# Designing a nanobody against the bS18 alanine N-acetyltransferase

The target is the [ribosomal protein bS18]-alanine N-acetyltransferase from Eubacteriales: MPLIRPMCLEDLTEITYWEPILFGLSAWSREDYEQEMTENPFSHYFIAEVDGRIAGYLGVYLAYEHAEILTLATIPDYQRQGIARSLLHHAFDLARQAGCQVMSLEVRQSNQRAIALYQSEGFARVAVRKNYYADHEHADLMIKEMRENG

The starting binder is a 124-residue nanobody (VHH): QVQLQESGGGLVQAGGSLRLSCAASEHISALRAAGWFRQAPGKEREFVAAIKFRNDYTYYADSVKGRFTISRDNAKRTQYLQMSSLKPEDTAVYYCAAEFAQLLLDVEELYQYWGQGTQVTVSS

Predicted complex (target, then binder):
Amino acid sequence: MPLIRPMCLEDLTEITYWEPILFGLSAWSREDYEQEMTENPFSHYFIAEVDGRIAGYLGVYLAYEHAEILTLATIPDYQRQGIARSLLHHAFDLARQAGCQVMSLEVRQSNQRAIALYQSEGFARVAVRKNYYADHEHADLMIKEMRENG
Amino acid sequence: QVQLQESGGGLVQAGGSLRLSCAASEHISALRAAGWFRQAPGKEREFVAAIKFRNDYTYYADSVKGRFTISRDNAKRTQYLQMSSLKPEDTAVYYCAAEFAQLLLDVEELYQYWGQGTQVTVSS
Repeated sequence: MPLIRPMCLEDLTEITYWEPILFGLSAWSREDYEQEMTENPFSHYFIAEVDGRIAGYLGVYLAYEHAEILTLATIPDYQRQGIARSLLHHAFDLARQAGCQVMSLEVRQSNQRAIALYQSEGFARVAVRKNYYADHEHADLMIKEMRENG
Repeated sequence: QVQLQESGGGLVQAGGSLRLSCAASEHISALRAAGWFRQAPGKEREFVAAIKFRNDYTYYADSVKGRFTISRDNAKRTQYLQMSSLKPEDTAVYYCAAEFAQLLLDVEELYQYWGQGTQVTVSS
């Protein structure tokens, strides 16, 4: 069971080590994270810890009726242990607490495992963004409605 | 703090072209996208075009796709809307805007900074 805590600037050394490994040409720089954490009033960043080690990380945007998954990553040694799902559920809780009605994300069309996870969690593809990534891969724009039957 | 200012509006005959500019008074590095919206008399403000800063991805309303081009010059903190093949129904006040959101480029409520607007009038 991961412990989820706010990201701090000291985490960025390890996170930026993993970024190019996990995201390649789409990797964020240390400066990107610093700008997000200090200048974006709507973004919120979190670490999942297992036994005191960083196991994954999440960025979420929350404003008005809208939430966005800004980044979601699981460190390779911790994959297939439910870390991504735990972080995603944390984002759902935050969005519901903030009164958001929808949550959006982008995902590489080739990332079938991530797409399957998102679909199992109630996201549906609503658009394709052609040549969206630097290597010209397309992105799926996926949306989840945050309302629950109740 | 951040001020956006449009310029380049005016009167043009149908089939003509105009280039709108939007300059920002200062740089905010966490902004993620810029957009253009327009409002015709008696109508709701509507989305026109947007550009995402990170990868220069552009997105257009169907009514302007193929006729309008959004671009930017980060060094000058300026974005542009090149309008071609203009029609009388493009007549409106055009507003530039900027947002921190990364994914929903056509949702007006997510745009935090707005210009005062510039009039574009297309005569028949």

The site includes an acidic helix (target D32, Q35, E36 and E39), the loop after it (N40, P41 and F42), strands carrying Y61, H66, E68, S104 to E106, R129 and L141, and a loop bearing Y132. The binder's CDR1 faces the helix, CDR2 reaches Y132, and CDR3 lies across the strands. Numbering is sequential along each chain, with no antibody scheme.

Every structure and outcome here is computed, with no lab measurement behind it. Each design is compared with the parent sequence, meaning the best one up to that point.

## The acidic helix and the surface around target H66

Swapped into the starting binder, R to K at position 32 boosts predicted binding. In CDR1, arginine both rests against target E36 and forms a salt bridge with it, while lysine keeps only the bridge. Binder Q112 also loses a hydrogen bond to target Y64, so the contacts don't explain the gain. K32 joins the parent sequence.

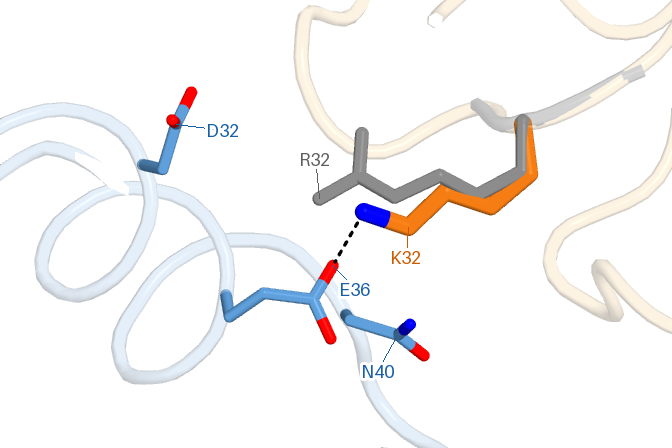
R to K at position 32 near target D32, E36 and N40, with the old side chain gray, the new one orange and target residues blue. Dashes in these pictures mark polar contacts in a single prediction; some don't hold up in repeat predictions, and the text doesn't count them.

The next design combines I to V at position 28, E to R at position 109 and L to I at position 110, and it is predicted to bind more weakly. CDR1 position 28 only grazes target E39 either way. In CDR3, R109 trades a hydrogen bond and packing with target H66 for a salt bridge to E65, and I110 keeps H66 but loses Y61. A looser fit on these rings may be the cost, though no single change can be blamed. None is kept.

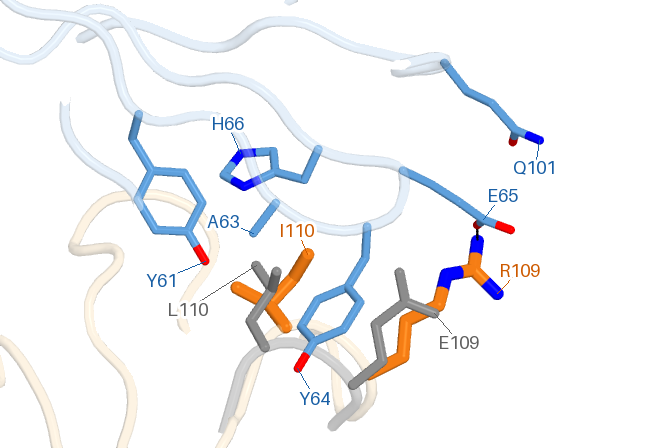
L to I at position 110 and E to R at position 109, near target Y61, E65 and H66.

## The strands beneath CDR3

The predicted effect of L to H at position 103 is an improvement. Leucine in this CDR3 position makes backbone hydrogen bonds to target E68 and R129 and sits against E68, S104, L105 and E106. Histidine keeps all of that, reaches target L141 and hydrogen bonds to S104. A polar ring plausibly suits a pocket that mixes polar and greasy groups. Although binder L104 and E109 each lose a hydrogen bond, H103 is carried forward.

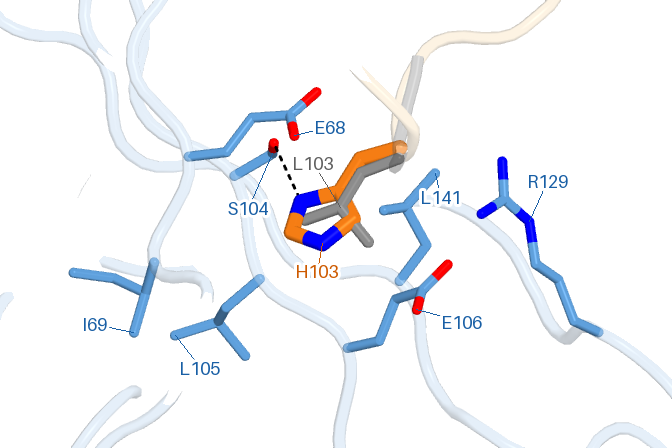
L to H at position 103, among target E68, S104, L105, E106, R129 and L141.

Changing V to I at position 107 leaves an about equally good binder in the prediction. The extra carbon turns a glancing CDR3 contact with target H66 into real packing, apparently to little benefit. V107 stays.

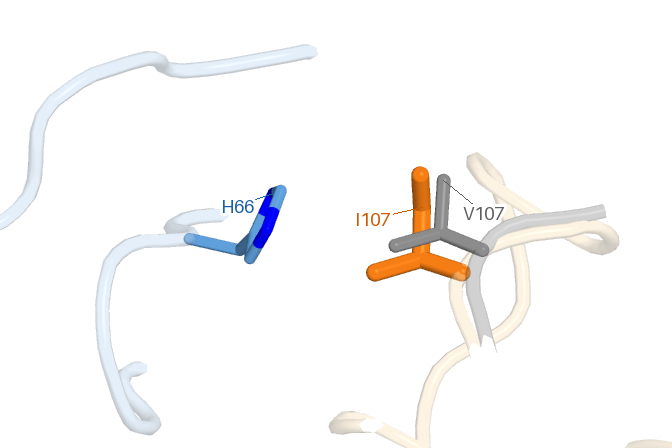
V to I at position 107, beside target H66.

Next comes H to F at position 103, and the predicted call is reduced binding. Phenylalanine keeps the backbone bonds and most of the packing, but it cannot hydrogen bond through its side chain to target S104, and it misses L141. A ring alone seems insufficient, and H103 remains.

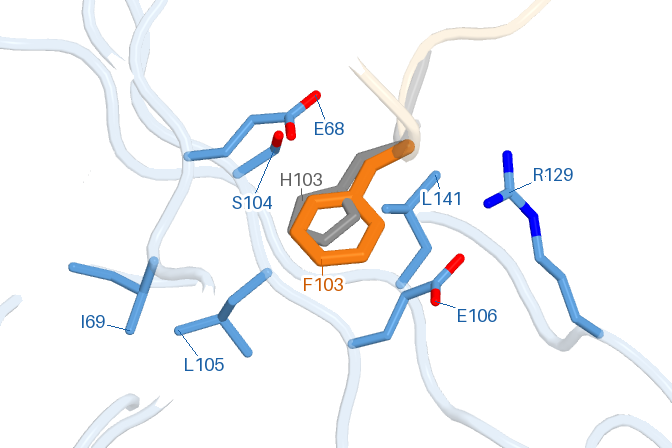
H to F at position 103, with target E68, S104, E106 and L141.

## Target R129 and Y132

Consider Y to Q at position 57, in CDR2. Relative to the parent sequence, predicted affinity is sharply lowered. Tyrosine lies against both target R129 and Y132, whereas glutamine touches only Y132. A broad aromatic face is a good partner for arginine's flat, charged end, and losing that pairing probably contributes to the drop. Y57 is retained.

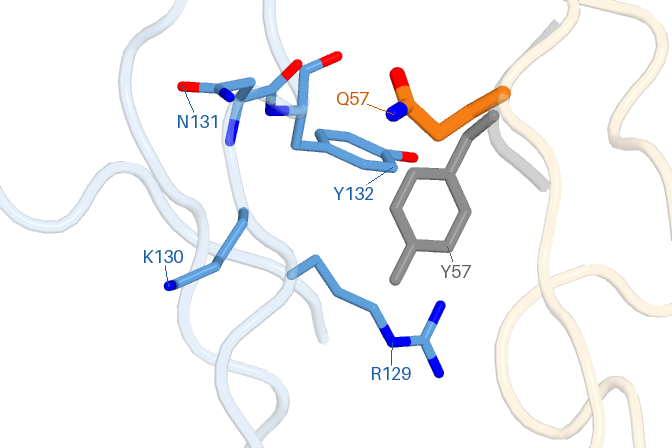
Y to Q at position 57, near target R129, K130 and Y132.

## The helix end and the N40 to F42 loop

Swapped in together, S to K at position 29, E to G at position 99 and F to Y at position 100 boost predicted binding. K29 in CDR1 still leans on target Q35 but lacks serine's backbone hydrogen bond to E39. In CDR3, position 99 has no steady target contact before or after, and Y100 covers target N40, P41 and F42 as phenylalanine does. Adding a positive charge and removing a negative one might suit this acidic surface, but the contacts show no clear cause and the credit can't be divided. All three enter the parent sequence.

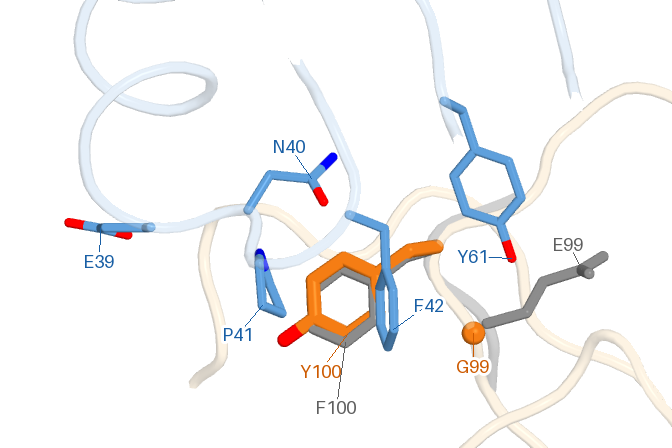
F to Y at position 100 and E to G at position 99, near target E39, N40, P41, F42 and Y61.

So how does Y to R at position 100 compare with the new parent sequence? It is predicted to bind more weakly. Arginine touches the same three loop residues, while the contact with target Q35 passes from binder K29 to A30. Proline and phenylalanine generally pair well with aromatic rings, so a flexible, charged chain may fit less snugly. Y100 stays.

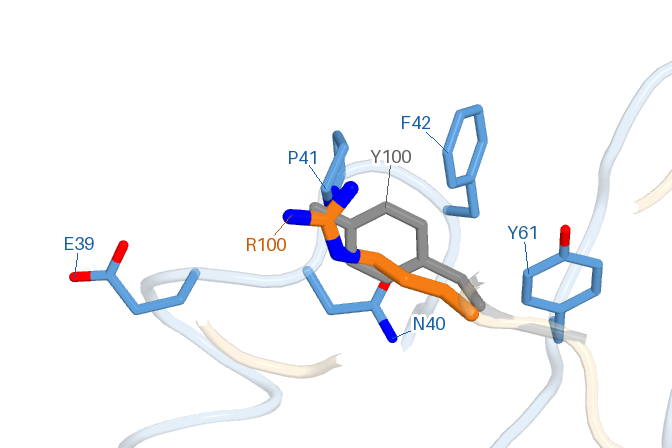
Y to R at position 100, against target N40, P41 and F42.

## The strands and their surroundings

The predicted effect of combining R to K at position 54, H to L at position 103 and L to P at position 110 is a reduction. In CDR2, R54 forms a salt bridge with target D32 and a hydrogen bond to the A27 backbone, while lysine merely brushes S26 and W28. L103 gives up the bonds to target S104 and the L141 contact, and P110 hardly reaches H66 or Y61. Any of these losses could matter, and a few new contacts elsewhere don't compensate. The parent sequence stands.

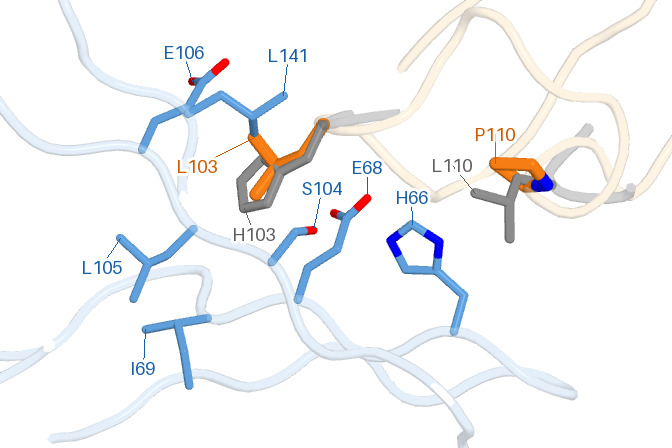
H to L at position 103 and L to P at position 110, near target H66, E68, S104 and L141.

Changing H to T at position 103 leaves a weaker predicted binder. Threonine keeps the backbone bonds and hydrogen bonds to both target E68 and S104, yet it no longer packs against S104 or L141. Hydrogen bonding alone therefore seems insufficient too, and histidine's reach probably matters. H103 is kept.

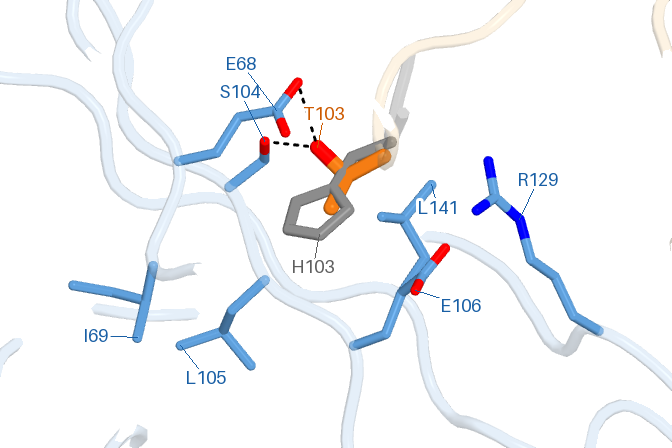
H to T at position 103, with target E68, S104, E106 and L141.

Next are Y to G at position 57, A to L at position 101 and L to F at position 110, and the predicted call is reduced binding. Glycine loses tyrosine's contacts with target R129 and Y132, though binder Y59 now meets R129. In CDR3, alanine sits against target Y61 where the bulkier leucine only skims Y61 and E68, and F110 rests on H66 as leucine does. Binder R54 also loses its bridge to target D32. The missing tyrosine is a reasonable suspect, but the changes aren't separated. None is kept.

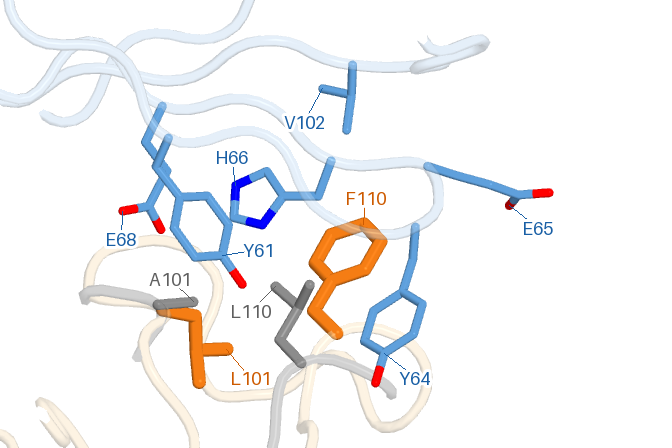
L to F at position 110 and A to L at position 101, near target Y61, H66 and E68.

Consider V to I at position 107 again, now in the updated parent sequence. Predicted affinity is neither clearly raised nor lowered. Isoleucine again makes fuller contact with target H66, and binder Y57, Y59 and L104 pick up contacts, without evident benefit. V107 remains.

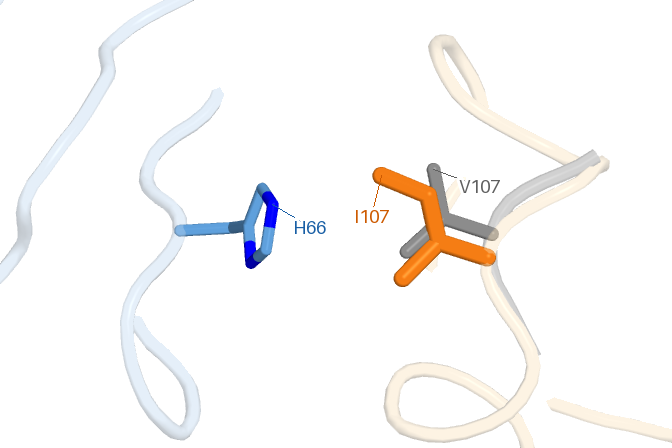
V to I at position 107, next to target H66.

## The CDR1 and CDR3 contacts

Swapped into the parent sequence, A to S at position 30 does not appreciably alter predicted binding. Both small CDR1 residues nestle against target E39 and N40, and serine adds a hydrogen bond to the E39 backbone. That bond may only repay the cost of taking a hydroxyl out of water. A30 stays.

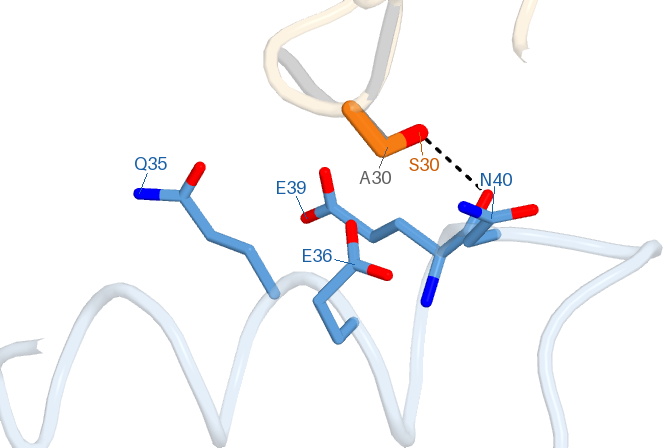
A to S at position 30, near target Q35, E39 and N40.

Set against the parent sequence, the design with only H to L at position 103 is predicted to bind more weakly. The backbone bonds survive, but the L141 contact and the hydrogen bonds to target S104 disappear. This mirrors the earlier gain and shows that histidine's advantage persists in the newer background, so it is kept.

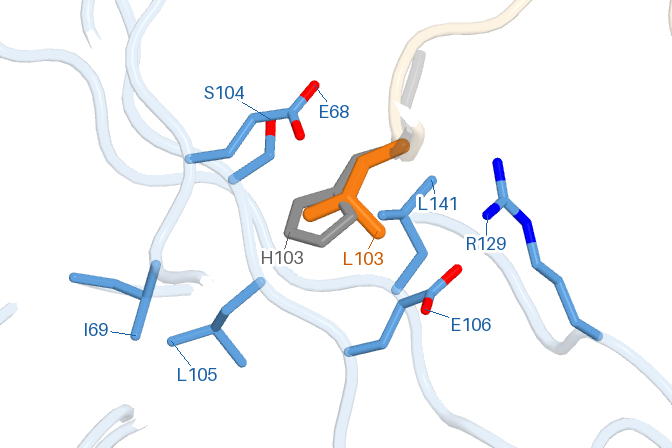
H to L at position 103, among target E68, S104, L105, E106 and L141.

The predicted effect of K to H at position 29 is neutral. Both residues lean on target Q35, which suggests that lysine's full positive charge isn't essential here. K29 remains.

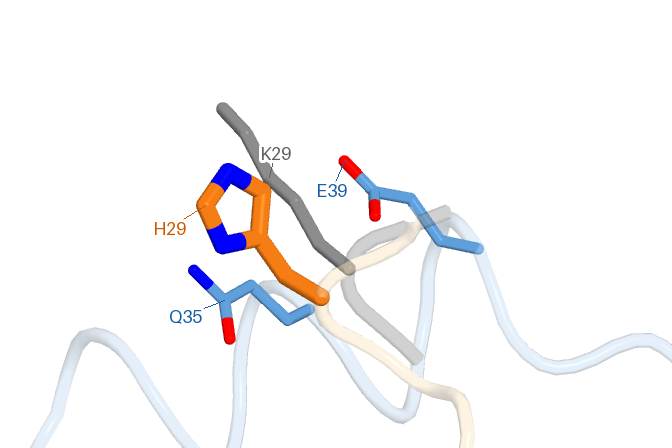
K to H at position 29, near target Q35 and E39.

Combining Y to D at position 100, H to G at position 103 and L to R at position 110 leaves a far weaker predicted binder. The complex can't be modelled with confidence, so there are no new contacts to interpret. The changes remove the side chains that meet the target's N40 to F42 loop, S104 pocket and H66, and losing all three together is plausibly too much. The parent sequence stands.

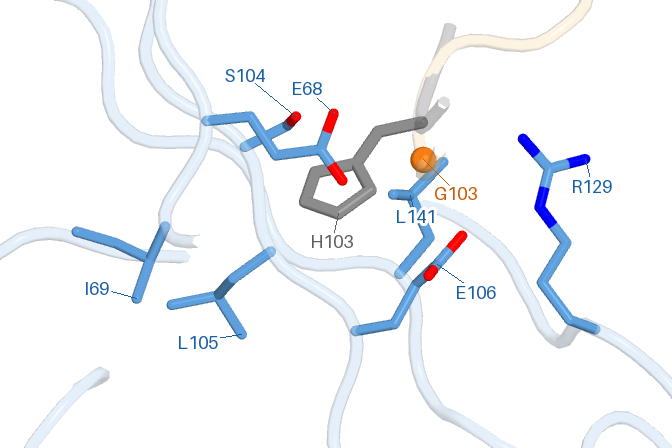
H to G at position 103, with target E68, S104, E106 and L141.

For H in place of K at position 32, the predicted call is essentially no effect on binding. Histidine replaces the salt bridge to target E36 with a hydrogen bond and packing, so a formal charge pair seems optional. K32 is retained.

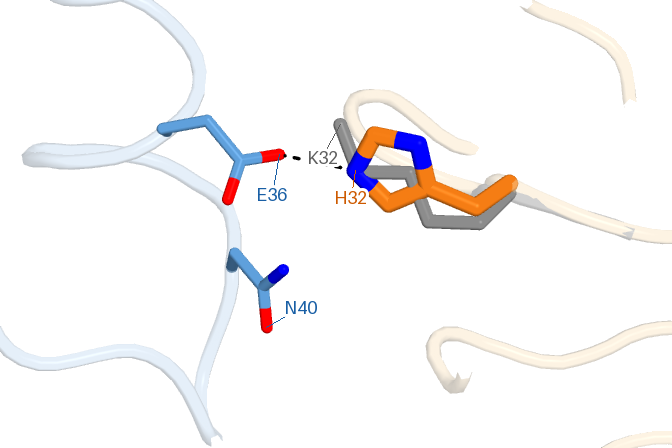
K to H at position 32, near target E36 and N40.

## The whole interface

The best design carries K29, K32, G99, Y100 and H103. Its interface is modelled with confidence, and it is predicted to bind far better than the starting nanobody.

Its sequence is: QVQLQESGGGLVQAGGSLRLSCAASEHIKALKAAGWFRQAPGKEREFVAAIKFRNDYTYYADSVKGRFTISRDNAKRTQYLQMSSLKPEDTAVYYCAAGYAQHLLDVEELYQYWGQGTQVTVSS

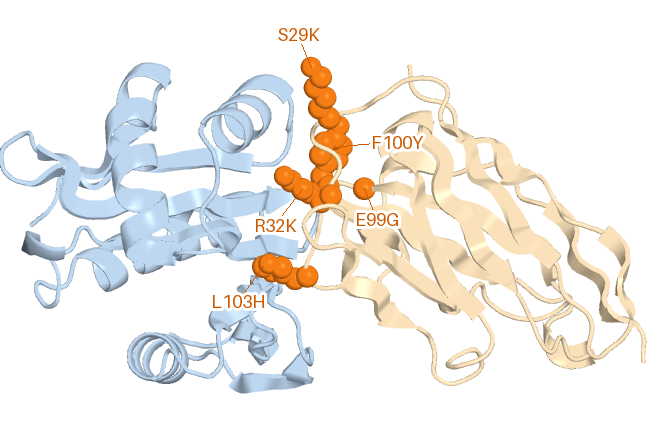
The final complex, with the target pale blue, the binder pale orange and the side chains that differ from the start as orange spheres.

The predictions favor three main anchors on the binder. Position 103 does best with histidine, which both hydrogen bonds to target S104 and reaches L141, while leucine, phenylalanine and threonine all fall short. Position 57 favors tyrosine against target R129 and Y132, with glutamine very costly. Position 100 favors an aromatic ring over arginine on the N40 to F42 loop.

Binder K52 pairs with target E106 and R54 with D32, while A101 and L110 rest on Y61 and H66. These are sensible to preserve, though none is changed on its own.

Along the acidic helix, the predictions accept lysine or histidine at binder position 29, prefer either to arginine at 32, and allow alanine or serine at 30. Isoleucine at 107 offers no clear gain over valine. Above all, they argue against shrinking or stripping out the anchoring rings, and against counting on an extra contact to improve binding.